Computed variants of a helical minibinder against SSCRP

The target is the SSCRP protein from Sordariomycetes, shown here in a form that may be one domain of it.

Target sequence: MKFGTLAVTVSSLTAVSGSPIEKREVGGVLICTGANATGDCVYKKYELNKCQQLEPPFLANASTFAPDGDAFACYPRVMDCGGICTSPTGCTFGQVDFGYEHKFNLSAIQWNTLIRSFDCFEKQA

Starting binder sequence: GSPELRAEFERRVAELREKIEQMSGERKEIARLMLEALIRVADNYSDEELVDLIKSLMSVFLGQ

All structures and all effects on binding described here are computed by a structure prediction model, not measured, and real binding may differ.

The first variant joins I30L + R40Y, both on the binder's second helix. In the starting design, which is the first current lead, Ile30 packs against target Phe98, Lys103 and Phe104, while the Arg40 side chain hydrogen-bonds to the backbone of target Ala37. I30L + R40Y, when placed in the current lead, is predicted to shift binding strongly and unfavorably. Neither new side chain is placed with confidence. Tyr40 cannot offer the positive charge of Arg40, which may matter, but the pair does not show which change does the harm. The starting design remains the lead.

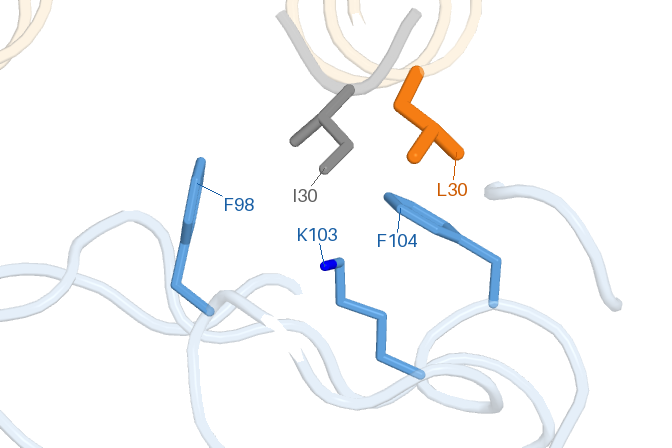
I30L, with the old side chain gray, the new one orange and target Phe98, Lys103 and Phe104 blue, laid onto the earlier design's pose. The close-ups each come from a single predicted structure, whose polar contacts are dashed; the text goes by what most predictions agree on, which may be fewer bonds.

The second variant is R40Y + L53F. Arg40 again holds the backbone of target Ala37, and Leu53, on the binder's third helix, packs on target Tyr43. Predicted binding to the target after R40Y + L53F: much reduced, tentatively. The model gives no dependable position for either new residue. Loss of the arginine's hydrogen bond is one plausible cause, though the bulkier Phe53 could equally contribute. The lead is unchanged.

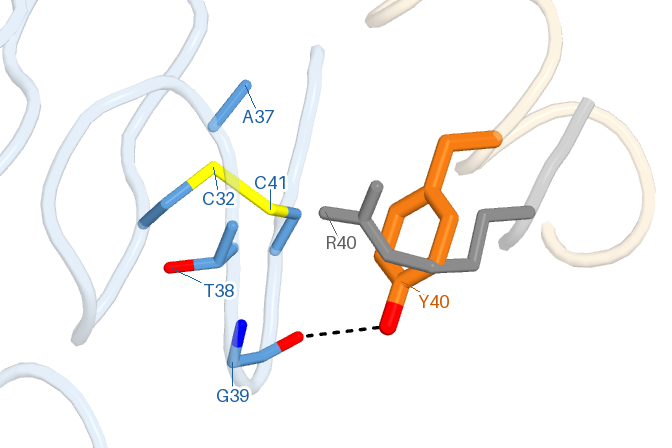
R40Y beside target Cys32, Ala37, Thr38, Gly39 and Cys41.

The third variant makes a single change, L53A, at the leucine that packs on target Tyr43. Provided L53A is present, the binder's hold on the target is predicted to loosen. Ala53 has no reliably modelled contact. The likely reason is size: alanine offers much less nonpolar surface than leucine. The change is not kept.

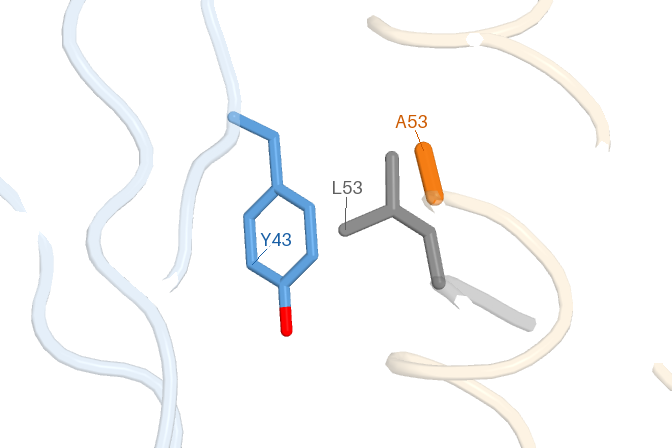
L53A beside target Tyr43.

The fourth variant tests L53V at the same site, again replacing the leucine that packs on target Tyr43. It would seem that L53V leaves predicted affinity for the target lower. Val53, too, lacks a trustworthy placement. Valine is larger than alanine but still shorter than leucine, so reach toward the tyrosine may be what is missing. Leu53 stays.

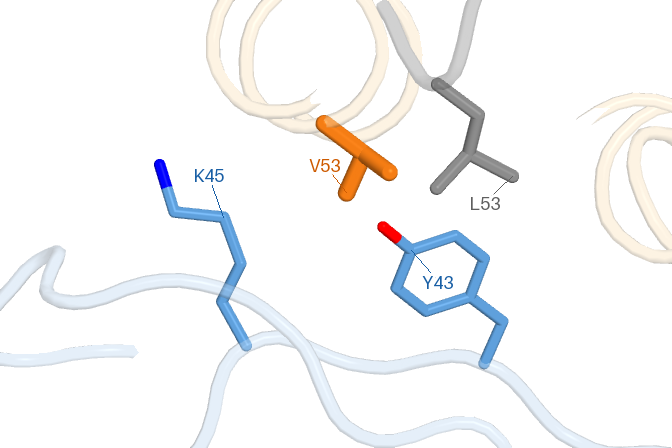
L53V beside target Tyr43 and Lys45.

The fifth variant pairs I30D + L38Q on the second helix. Ile30 packs on target Phe98, Lys103 and Phe104; Leu38 packs on target Tyr43. The binder is changed by I30D + L38Q, and what follows for predicted binding is enhancement. Asp30 keeps all three of the isoleucine's neighbors and adds a salt bridge with target Lys103, while Gln38 still packs on Tyr43. Binder Arg27 also gains a salt bridge with target Asp70. Opposite charges meeting at Lys103 are a plausible source of the gain, but the two changes are not separated. Both are carried forward in the new lead.

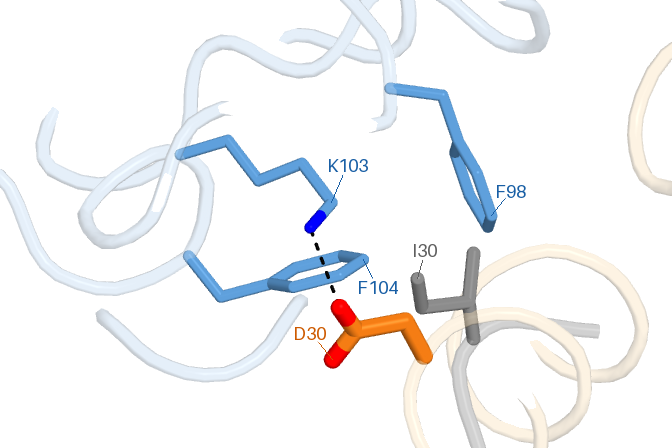
I30D beside target Phe98, Lys103 and Phe104.

The sixth variant is V41N, also on the second helix, where Val41 packs on target Cys41. In the event of V41N, predicted affinity for the target will probably decrease by a large margin. Asn41 has no settled pose here. Asparagine gives up nonpolar surface, and in this variant no confident polar contact replaces it. The lead keeps Val41.

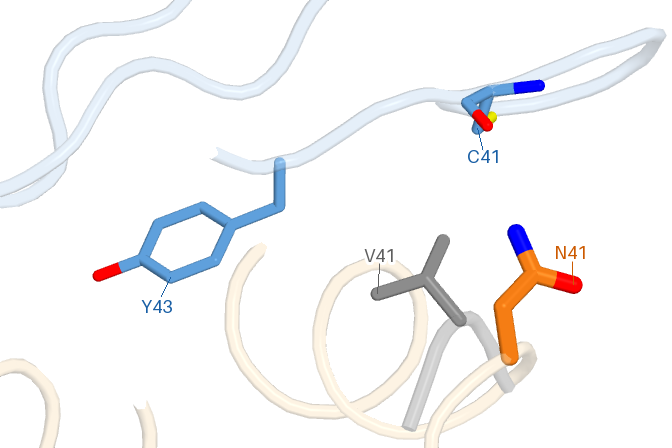
V41N beside target Cys41 and Tyr43, laid onto the earlier design's pose.

The seventh variant is D30F. In the lead, Asp30 packs on target Phe98, Lys103 and Phe104 and forms the salt bridge with Lys103. D30F, when placed in the current lead, is predicted to shift binding strongly and unfavorably. Phe30 cannot be positioned with confidence, even with two aromatic target residues nearby. It is uncharged, so it cannot replace the salt bridge, and this probably accounts for part of the loss. Asp30 is retained.

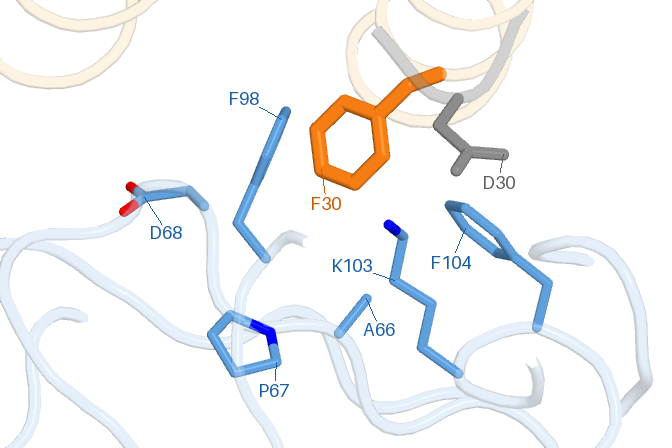
D30F beside target Ala66, Pro67, Asp68, Phe98, Lys103 and Phe104.

The eighth variant is Q38F, at the glutamine that packs on target Tyr43. Predicted binding to the target after Q38F: improved, tentatively. Phe38 packs on the same tyrosine, so the partner is unchanged while the chemistry becomes aromatic against aromatic, a likely reason for the gain. Elsewhere, binder Asp52 gains a salt bridge with target Lys45, while Arg27 loses its salt bridge with Asp70. Phe38 joins Asp30 in the new lead.

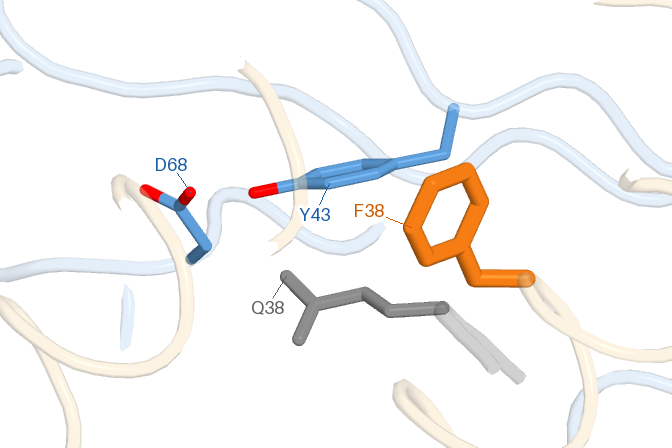
Q38F beside target Tyr43 and Asp68.

The ninth variant is L33K, on the second helix, where Leu33 packs on target Asn36 and Phe104. Provided L33K is present, the binder's hold on the target is predicted to loosen greatly. Lys33 gains a hydrogen bond to Asn36 but no longer packs on Phe104. A charged side chain is probably a poor substitute for a nonpolar one beside that phenylalanine. Leu33 remains.

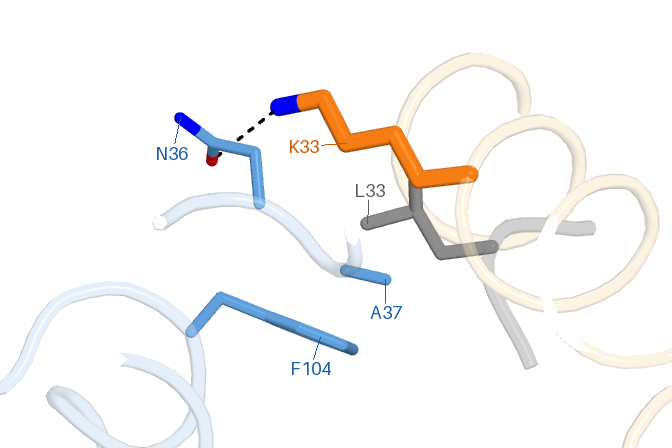
L33K beside target Asn36, Ala37 and Phe104.

The tenth variant combines M34F + L57I. Met34, on the second helix, packs on target Leu30, Asp68 and Phe104; Leu57, on the third, packs on target Tyr43. It would seem that M34F + L57I leaves predicted affinity for the target lower. Phe34 in fact touches more of the target, adding Tyr43 and Ala66, and Ile57 still packs on Tyr43. The contacts therefore do not explain the loss, nor can it be assigned to either change. Met34 and Leu57 stay.

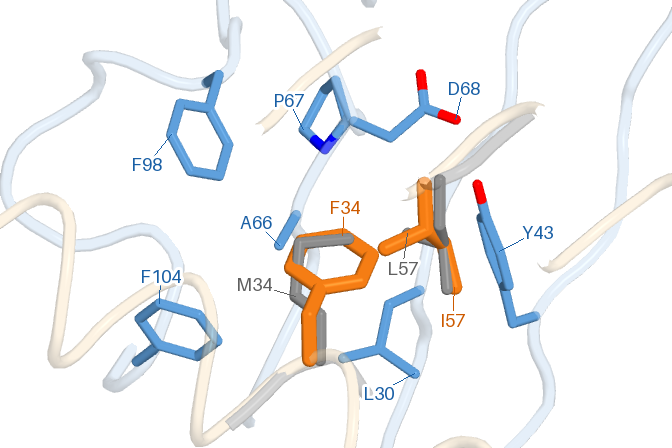
M34F + L57I beside target Leu30, Tyr43, Ala66, Pro67, Asp68, Phe98 and Phe104.

The eleventh variant combines D52W + V60N on the third helix. Asp52 forms the salt bridge with target Lys45, and Val60 packs on target Asp68. The binder is changed by D52W + V60N, and what follows for predicted binding is impairment. Trp52 still packs on Lys45 but has no charge to pair with it; Asn60 gains a hydrogen bond to Asp68. The whole binder also shifts its pose. Loss of the Asp52 charge may contribute, but the two changes remain entangled. Neither is kept.

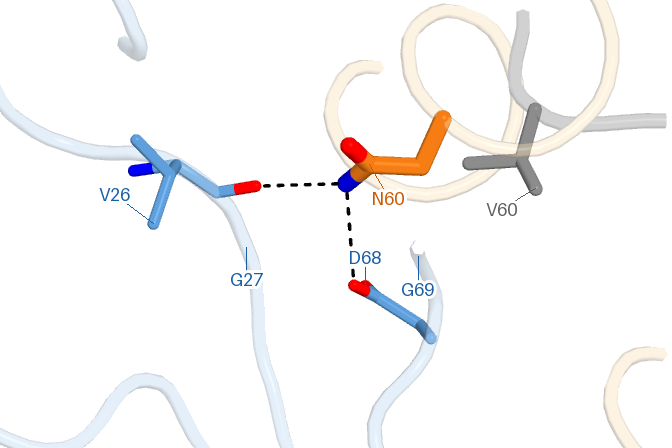
V60N beside target Val26, Gly27, Asp68 and Gly69.

The twelfth variant is V41N, the same change as in the sixth, now made in a lead that carries Phe38 instead of Gln38. Val41 still packs on target Cys41. In the event of V41N, predicted affinity for the target will probably increase. This time Asn41 is placed with confidence: its side chain hydrogen-bonds to the backbone of Cys41 and it still packs there. That added polar contact is the likely benefit. Residue 38 is the only difference between the two leads, so the effect of Asn41 appears to depend on it, though the contacts do not show how. Asn41 is carried forward.

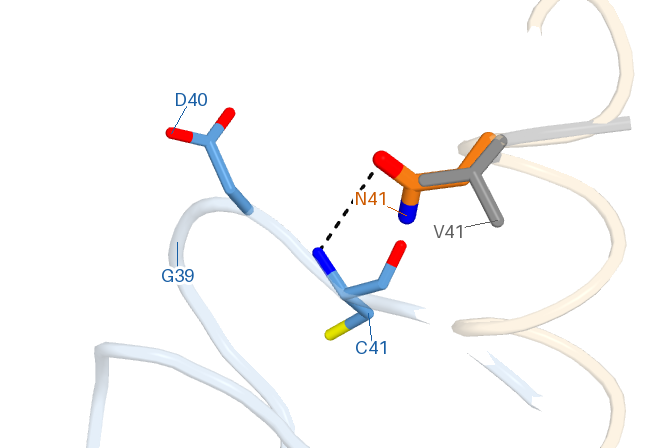
V41N beside target Gly39, Asp40 and Cys41.

The thirteenth variant is N41L, replacing the asparagine that hydrogen-bonds to the backbone of target Cys41. N41L, when placed in the current lead, is predicted to shift binding unfavorably. Leu41 packs on Cys41, Val42 and Tyr43, a wider nonpolar contact, but cannot make the hydrogen bond. The salt bridge between binder Asp52 and target Lys45 is lost as well. More packing evidently does not compensate for the lost polar contacts in this model. Asn41 stays.

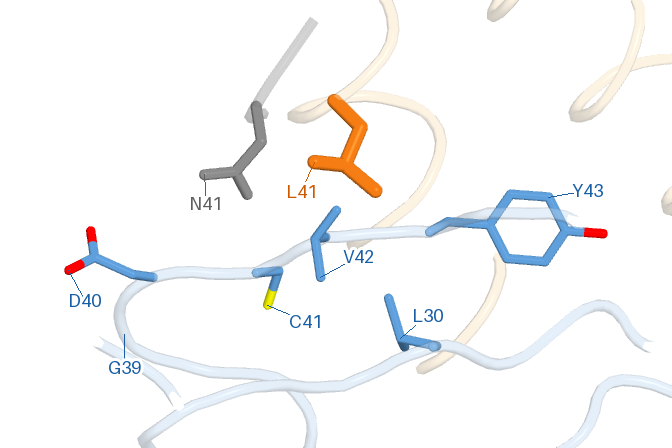
N41L beside target Leu30, Gly39, Asp40, Cys41, Val42 and Tyr43.

The fourteenth variant is S56H, on the third helix, where Ser56 packs on target Lys45. Predicted binding to the target after S56H: improved, tentatively. His56 keeps the contact with Lys45 and gains a hydrogen bond to target Asp68. The larger, polar histidine can plausibly serve both neighbors at once. It enters the new lead.

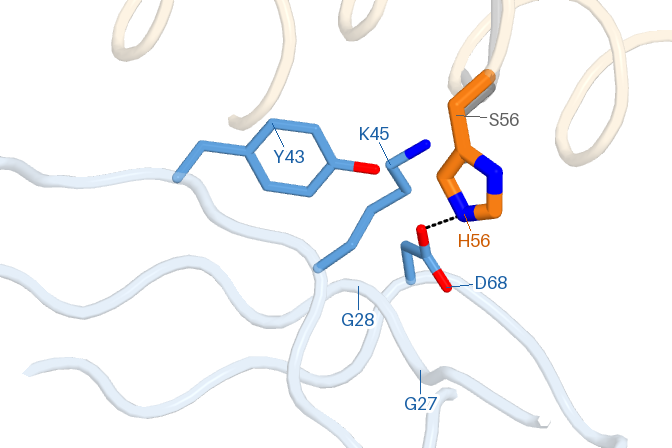
S56H beside target Gly27, Gly28, Tyr43, Lys45 and Asp68.

The fifteenth variant is F38L + N41I. Phe38 packs on target Tyr43, and Asn41 hydrogen-bonds to the backbone of target Cys41. Provided F38L + N41I is present, the binder's hold on the target is predicted to loosen greatly. Leu38 has only a marginal contact with Tyr43, and Ile41 packs on Cys41 and Val42 without the hydrogen bond. An aromatic contact and a polar one are thus both given up, in shares this pair cannot reveal. The lead is unchanged.

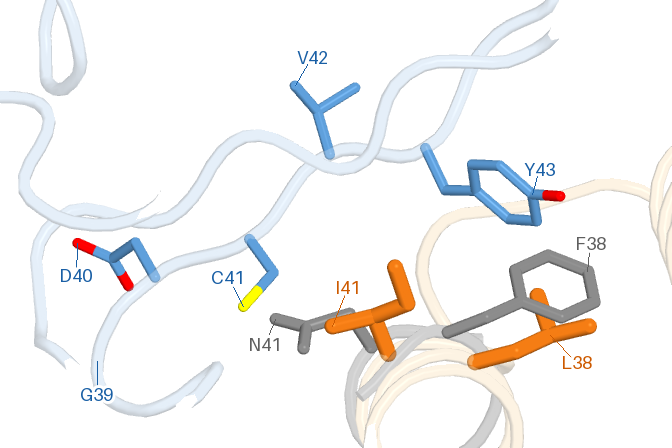
F38L + N41I beside target Gly39, Asp40, Cys41, Val42 and Tyr43.

The sixteenth variant is F38W, which exchanges one aromatic residue for a larger one against target Tyr43. It would seem that F38W leaves predicted affinity for the target much lower. Trp38 still packs on Tyr43, but binder Met34 loses target Phe104 and Leu53 loses Lys45. The extra bulk may disturb these neighbors. Phe38 is retained.

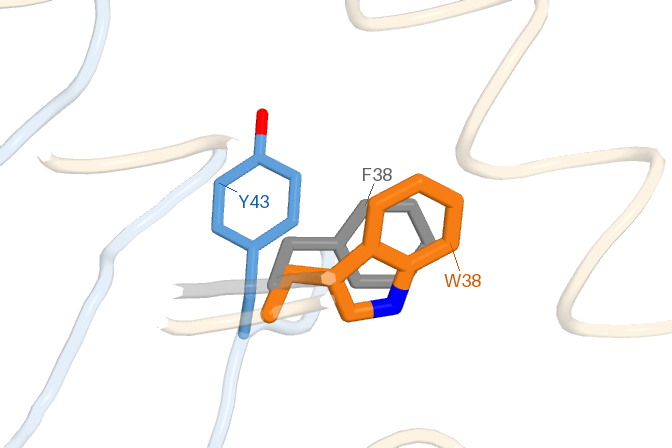
F38W beside target Tyr43.

The seventeenth variant is F38L alone, which restores the starting residue opposite target Tyr43. The binder is changed by F38L, and what follows for predicted binding is impairment. Leu38 finds no steady contact on the target, and Met34 and Leu53 lose the same contacts as with Trp38. Leucine lacks the aromatic ring that probably suits Tyr43. Phe38 stays.

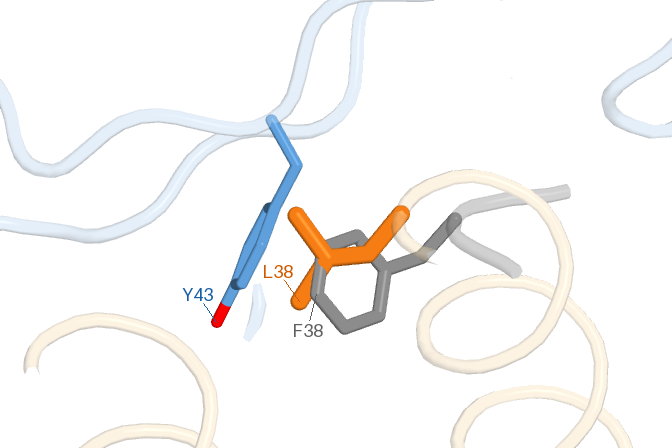
F38L beside target Tyr43.

The eighteenth variant is R27K, near the start of the second helix, where Arg27 packs on target Phe98. In the event of R27K, predicted affinity for the target will probably stay put. Lys27 packs on Phe98 as well, and both residues are positively charged, so the swap is a conservative one. Arg27 is kept.

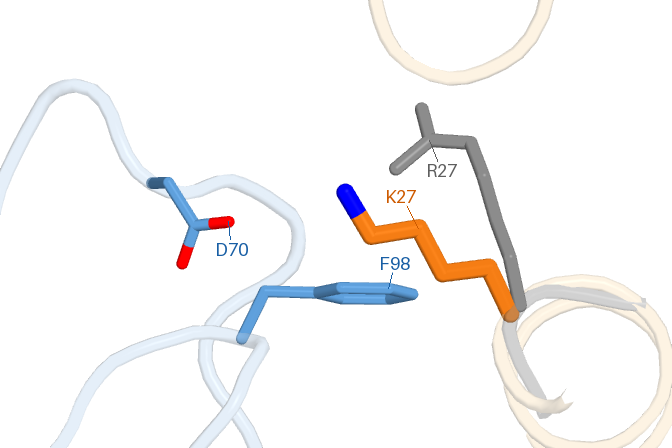
R27K beside target Asp70 and Phe98.

The overall best is therefore the lead that carries I30D + L38F + V41N + S56H relative to the start, and its predicted binding is far better than that of the starting design.

Best binder sequence: GSPELRAEFERRVAELREKIEQMSGERKEDARLMLEAFIRNADNYSDEELVDLIKHLMSVFLGQ

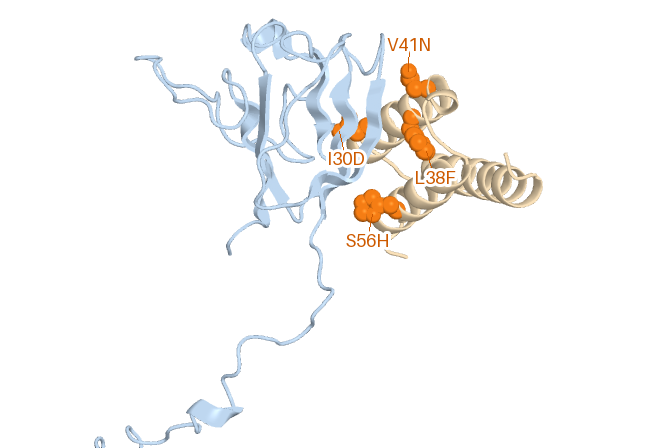
The whole complex, with the target pale blue, the binder pale orange and the side chains that differ from the start shown as orange spheres.

Taken together, the predictions favor a binder that matches a mixed surface, partly greasy and partly polar. Opposite target Tyr43, they favor phenylalanine at position 38; leucine and tryptophan both do worse there. Leucine at 53 also serves this tyrosine, and the shorter alanine and valine are disfavored. Near target Lys103 and Phe104, an acidic residue at 30 is favored over phenylalanine, though its advantage over isoleucine was seen only alongside a second change. Leucine at 33 should stay nonpolar, since lysine there is strongly disfavored.

At target Cys41, asparagine at 41 is favored for its hydrogen bond to the backbone, but only with phenylalanine at 38; with glutamine there, the same asparagine is strongly disfavored. Histidine at 56 suits the neighboring Lys45 and Asp68. At 27, arginine and lysine appear interchangeable. Keeping Arg40, Asp52, Met34, Leu57 and Val60 is the cautious choice, because each was changed only in an unfavorable pair and its own share is unknown. The broader caution is that added bulk or extra contacts do not ensure a better predicted result here, and that a change which fails in one lead may merit another test once its neighbors differ.